A binder for this site on LptA, a lipopolysaccharide export protein from Chitinimonas, had to cover β-strands lined with leucine, valine and aromatic side chains while accommodating the arginines and glutamines among them. The starting design was a 64-residue helical minibinder that met this surface mainly through its second helix. All structures and effects on binding were computed rather than measured.

Target sequence: MPRPNAERLLQLCLLASLTLTAQAELADRSKPIHIDAGSGQRDEKKGLSVLEGGVKLTQGSLSLQAEKATLQALPSGDQQVRAQGRPVAFRQKLEGERGWLEARADKLEYDSSNGEVRLMGQAWLKSGGDEISASSISYNTQTEQYRAEGSPASTPGSDGRLRMVIQPRVKTEPAATAEGQSKP

Starting binder: GDDSADDEEEDPFVRMLYLIYIAAFGEDGSDAELYNFLNNFGVSEATKQRLLAEFRAYKAARQQ

Modelled complex:
Amino acid sequence: MPRPNAERLLQLCLLASLTLTAQAELADRSKPIHIDAGSGQRDEKKGLSVLEGGVKLTQGSLSLQAEKATLQALPSGDQQVRAQGRPVAFRQKLEGERGWLEARADKLEYDSSNGEVRLMGQAWLKSGGDEISASSISYNTQTEQYRAEGSPASTPGSDGRLRMVIQPRVKTEPAATAEGQSKP
Amino acid sequence: GDDSADDEEEDPFVRMLYLIYIAAFGEDGSDAELYNFLNNFGVSEATKQRLLAEFRAYKAARQQ
Repeated sequence: MPRPNAERLLQLCLLASLTLTAQAELADRSKPIHIDAGSGQRDEKKGLSVLEGGVKLTQGSLSLQAEKATLQALPSGDQQVRAQGRPVAFRQKLEGERGWLEARADKLEYDSSNGEVRLMGQAWLKSGGDEISASSISYNTQTEQYRAEGSPASTPGSDGRLRMVIQPRVKTEPAATAEGQSKP
Repeated sequence: GDDSADDEEEDPFVRMLYLIYIAAFGEDGSDAELYNFLNNFGVSEATKQRLLAEFRAYKAARQQ
């Protein structure tokens, strides 16, 4: 009997592209930086730094929490960040009266070769009043676009669906409602 | 203040990434490695140079 090609079983991707222009609270950059980790190791020959045992980074309103974070330098000179936790959680106050940027996921990755930030595993992001829940959320730092993908997940309590809450835009032209499309 | 937003605005993720770099390398990180870390991040060259200046100040303060 022929076997199905498991690599051809595409997850249902609820792909949505959303531009959320958010500006951080500028006062944060003048506040002390606090770094707390259980341990840290650096292997200069491998270009690898590892923080583990609970990681908390703060500066003013900015807070990042994870259980482990790594920074890997590559031969190209690019670097990769990987953070993981239950959850990895990030928040920072936005400039003005626009609330907070908040993000959570099982993992966070950054790749300097393309400037992409990825939140993976029960990803959640809130920017002011706008909110995205998905299996993964990626942010293109050059276009300032968020992309979210829903997919079946093995994580308990996750149905793999993409969900968005988009606040109305009080403007003279209609704002497109960004909703992921899913095929019933 | 200046109503031009480019030099005073900061993407929240760039500040987060800068703190991760600081936590990973501390005072041992080079300016060139930090610049490469931010190279393809979609912020202005002025923002990158400001973060490099912050990093130099951070290192100088830790030498005290």

Each trial made replacements in the baseline, the best binder up to that point.

## Trial 1: F13W+I20L

F13W+I20L was predicted to enhance affinity and became the baseline. In helix 2, W13 kept the phenylalanine's contacts with target F90, L101, V117 and Y139, reached A103 and hydrogen-bonded to Y146. Binder L20 still touched target L57 and L64 but lost V81. The larger indole, with its NH donor, plausibly drove the gain, though neither replacement was tested alone.

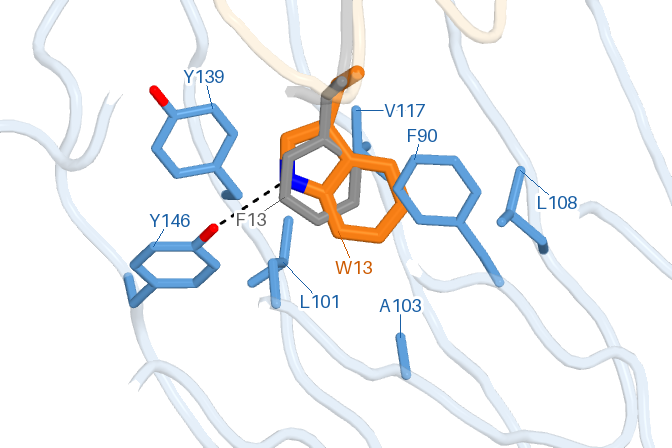
F13W among target F90, L101, Y139 and Y146, with the old side chain gray, the new one orange and target residues blue. Dashes in these pictures mark polar contacts in a single prediction; a bond that most other predictions lack is treated as absent in the text.

## Trial 2: V14R+R15W

Swapped into the baseline, V14R+R15W severely impaired predicted binding. Binder V14 had only grazed target Y110, whereas R15 had rested against target R29 and L62 and hydrogen-bonded to Q59. The variant could not be placed reliably, so losing that bond or adding charge beside an apolar patch remained only possible causes.

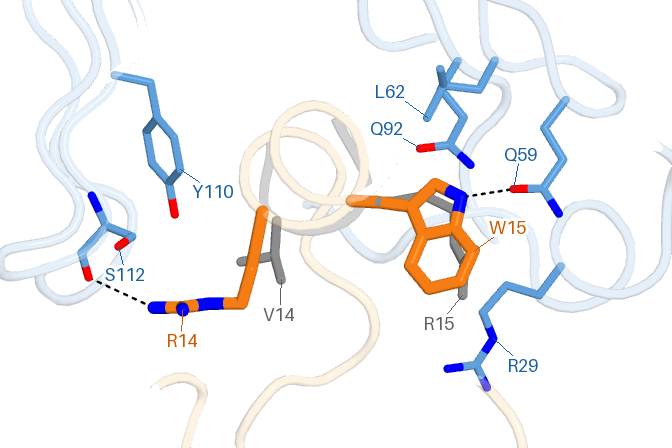
V14R+R15W with target R29, Q59, L62 and Y110.

## Trial 3: A23Y+N40Q

The binder bearing A23Y+N40Q underperformed the baseline in the prediction. Y23 kept target I35 but traded L57 for A37 and L51. In helix 3, Q40 touched target G77 without the asparagine's hydrogen bond to its backbone. Either the bulky ring or the longer amide could have been responsible.

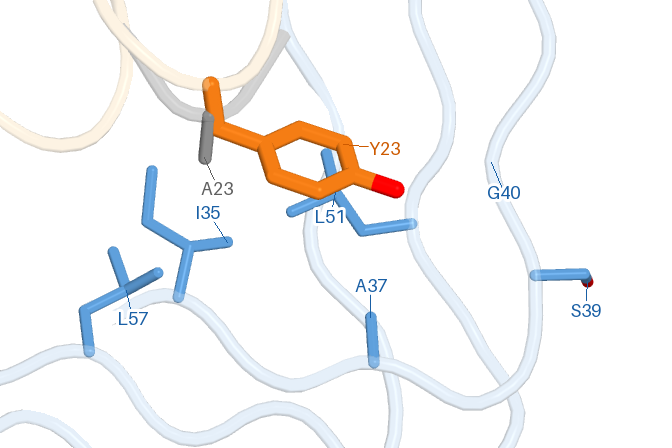
A23Y with target I35, A37, L51 and L57.

## Trial 4: I22E+A23L

As for I22E+A23L, this binder was predicted to hold the target far more loosely. Both original residues had touched target I35, and binder A23 also met target L57. No dependable binding arrangement emerged. A carboxylate is costly to bury against an isoleucine, and leucine may have crowded the space that alanine fitted.

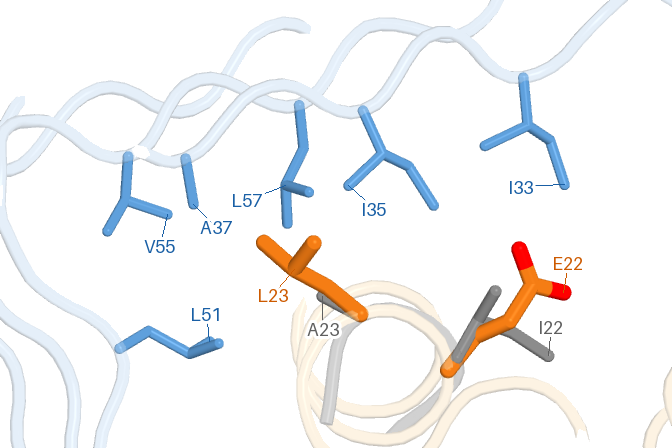
I22E+A23L with target I33, I35 and L57.

## Trial 5: D11P+A24L

In the presence of D11P+A24L, modelled binding appeared unaffected, and neither was kept. Binder A24 had touched target L71 and made a backbone hydrogen bond to R42. Leucine lost that bond but added target S49, V50 and L51. Binder loop residue 11 stayed marginal to the interface, while its neighbour P12 lost target F90 and Q92, so gains and losses may have cancelled.

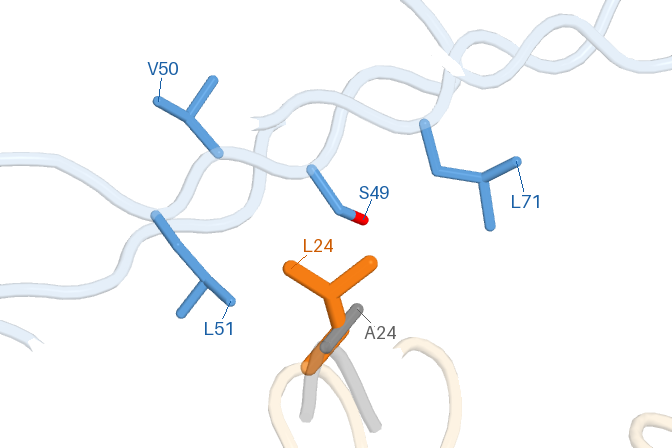
A24L with target S49, V50, L51 and L71.

## Trial 6: E10N

E10N was computed to be affinity-neutral and was not retained. This loop residue exchanged a backbone hydrogen bond with target A24 for hydrogen bonds to target R29 and E95, apparently an even trade.

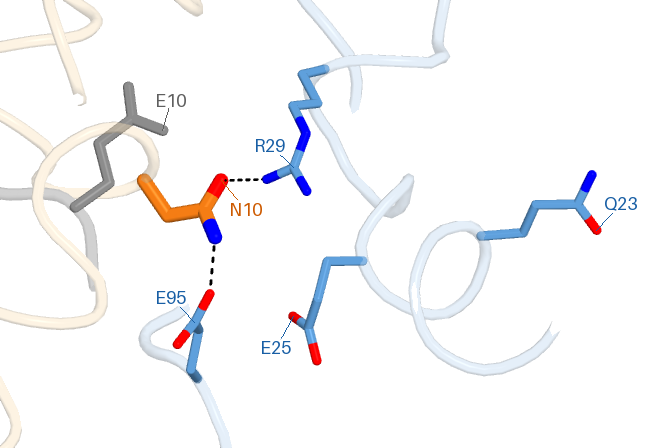
E10N with target Q23, E25, R29 and E95.

## Trial 7: L17V+A24G

Introduced into the baseline, L17V+A24G impaired predicted binding. The shorter V17 kept target Y110 but lost V81. Binder G24 made backbone hydrogen bonds to target R42 and S49 but had no side chain to lay against L71. Both replacements removed apolar surface and are poorer helix formers, so either could have contributed.

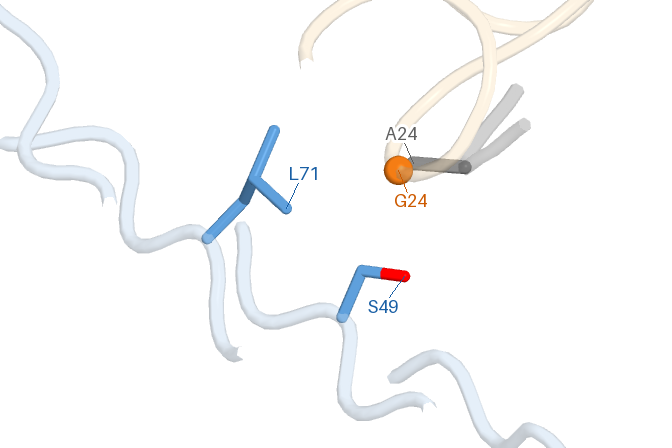
A24G with target S49 and L71.

## Trial 8: L20Q+R50K

The binder bearing L20Q+R50K fell far below the baseline in predicted binding. L20 had nestled against target L57 and L64, while R50, in helix 4, had lain against the like-charged target R29. The variant's position on the target was uncertain. Since lysine preserved the charge, a polar amide in the hydrophobic patch seemed the likelier cause.

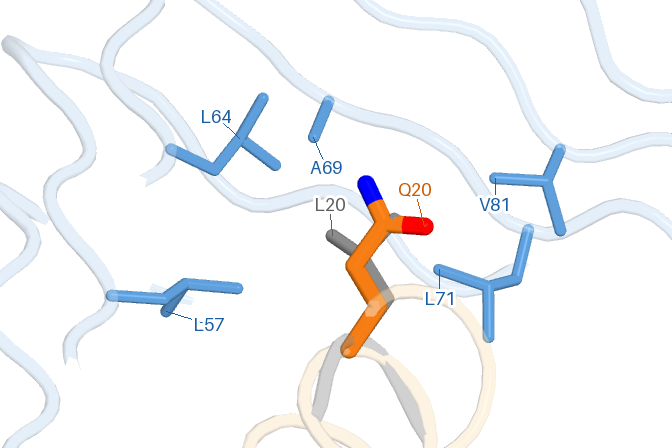
L20Q, laid onto the earlier design's pose, with target L57, L64 and V81.

## Trial 9: Y18F+A24L

With Y18F+A24L, the binder was predicted to grip the target more tightly, and both replacements entered the baseline. Binder Y18 had only brushed target I33, and F18 made no lasting contact. L24 extended the alanine's contact with target L71 to S49, V50, L51, A69 and T70, and its backbone bonded to S49 instead of R42. This packing was the likelier benefit, although A24L had brought no net gain alongside D11P, and Y18F may have contributed.

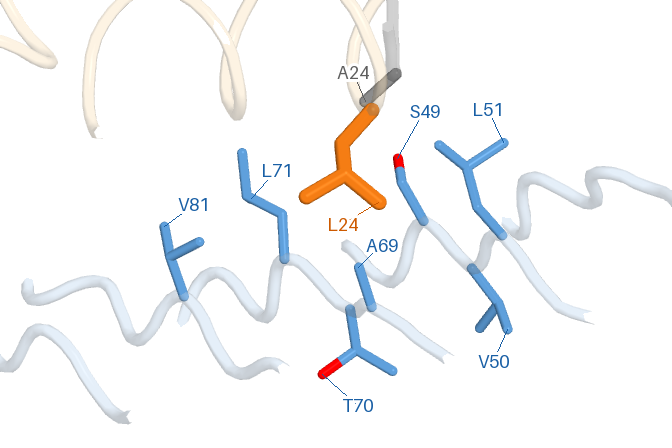
A24L with target S49, V50, L51, A69, T70 and L71.

## Trial 10: L17V+L24Y

In the presence of L17V+L24Y, modelled binding appeared greatly diminished. V17 kept both target V81 and Y110 this time. Y24 retained most of the leucine's packing and hydrogen-bonded to the backbone of target A69 and T70, while binder N40 lost a bond to target Q79. These contacts did not explain so large a drop.

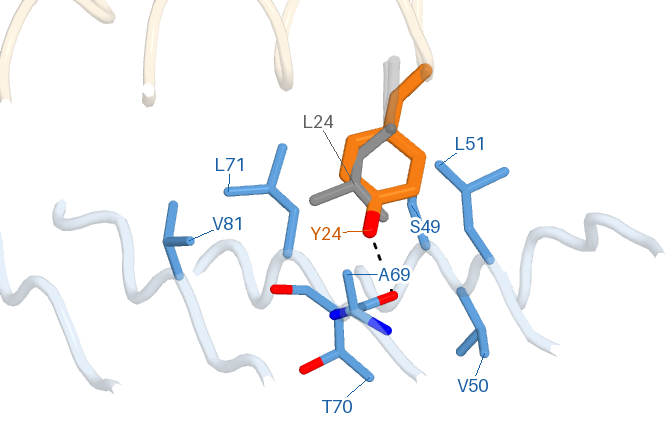
L24Y with target S49, L51, A69, T70 and L71.

## Trial 11: F25M

F25M was computed to be affinity-enhancing and joined the baseline. Late in helix 2, the phenylalanine had only skimmed target R42 and S49, whereas methionine settled against target L71. Its flexible side chain probably reached an apolar surface that the rigid ring could not use as well.

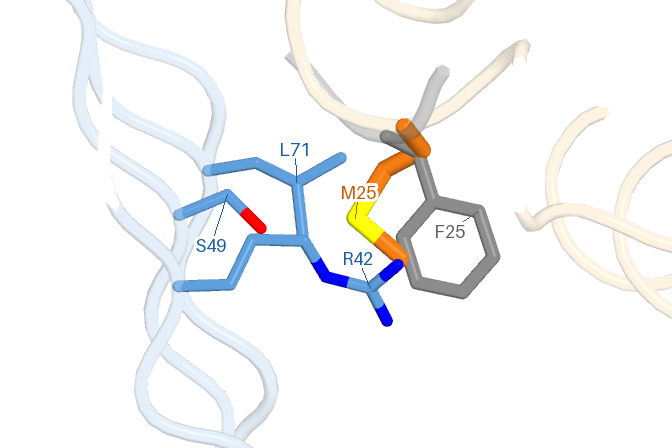
F25M with target R42, S49 and L71.

## Trial 12: P12E+Y21F

Swapped into the baseline, P12E+Y21F weakened predicted binding. At the start of helix 2, P12 had touched target A24, F90 and L101, but glutamate kept only L101. Binder F21 largely lost the tyrosine's contact with target L71. Charge beside apolar residues may have been unfavorable, though the missing hydroxyl could also have mattered.

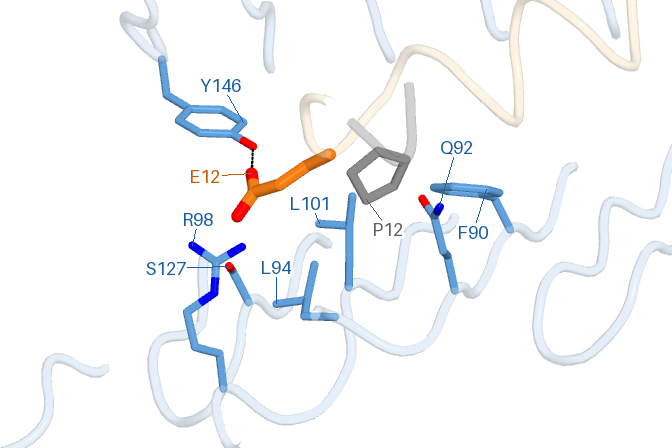
P12E with target F90, Q92 and L101.

## Trial 13: F41M

The binder bearing F41M was predicted to perform like the baseline, which stayed unchanged. In helix 3, F41 had covered target Q79, Y110, D111 and S112. Methionine kept only Y110 but added a backbone hydrogen bond to target T141, perhaps offsetting the lost packing.

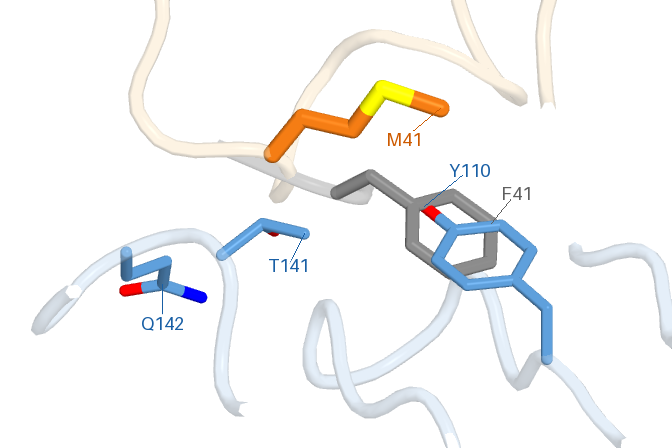
F41M with target Y110, T141 and Q142, the old binder laid onto the new pose.

## Trial 14: F41M+Y58W

As for F41M+Y58W, this binder was expected to bind much like the baseline and was not adopted. M41 again exchanged packing for a bond to target T141. In helix 4, W58 leaned on target I33 just as the tyrosine had.

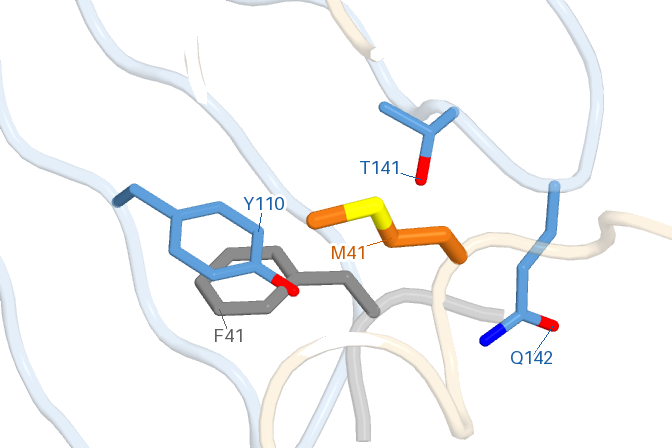
F41M beside target Y110, T141 and Q142, with the old binder overlaid on the new pose.

## Trial 15: Y58W

In the presence of Y58W alone, modelled binding appeared unaffected, and tyrosine stayed. Either ring touched only target I33, suggesting that the extra aromatic surface found nothing more to cover.

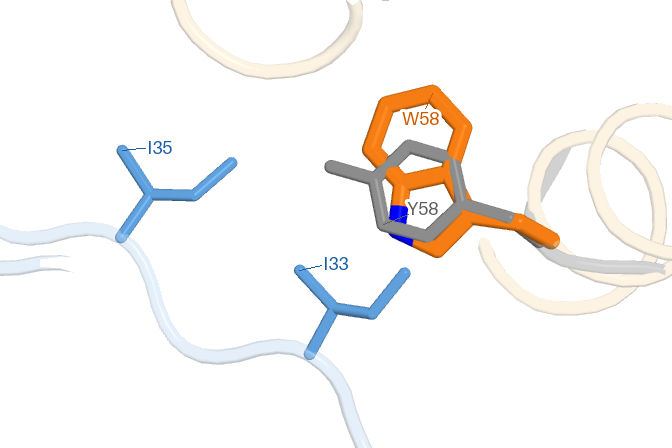
Y58W with target I33 and I35.

## The final design and the target's preferences

The best design came from trial 11 and carried F13W+Y18F+I20L+A24L+F25M. It had a confidently modelled interface and was predicted to bind far better than the start.

Final binder: GDDSADDEEEDPWVRMLFLLYIALMGEDGSDAELYNFLNNFGVSEATKQRLLAEFRAYKAARQQ

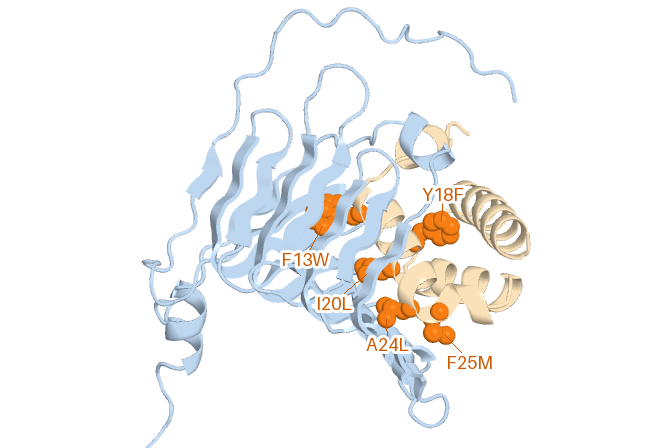
The whole final complex, with the target pale blue, the binder pale orange and side chains that differ from the start as orange spheres.

The predictions favored a largely hydrophobic face on helix 2, with each side chain sized to its patch. Binder W13 sat among target F90, L101 and Y139 and bonded to Y146. Binder M16, L17 and L20 together covered target L57, L64, V81 and Y110, while leucine at 24 and flexible methionine at 25 converged on target L71. Binder R15, D28 and N40 supplied polar links to target Q59, R42 and G77, respectively. Binder positions 10, 41 and 58 tolerated the alternatives tried without benefit.

The predictions disfavored binders with new charge or polarity at 12, 14, 20 or 22, tryptophan at 15, valine at 17, bulk at 23, or glycine or tyrosine at 24. All of these came in paired replacements, so the blame assigned to any one position remained an inference.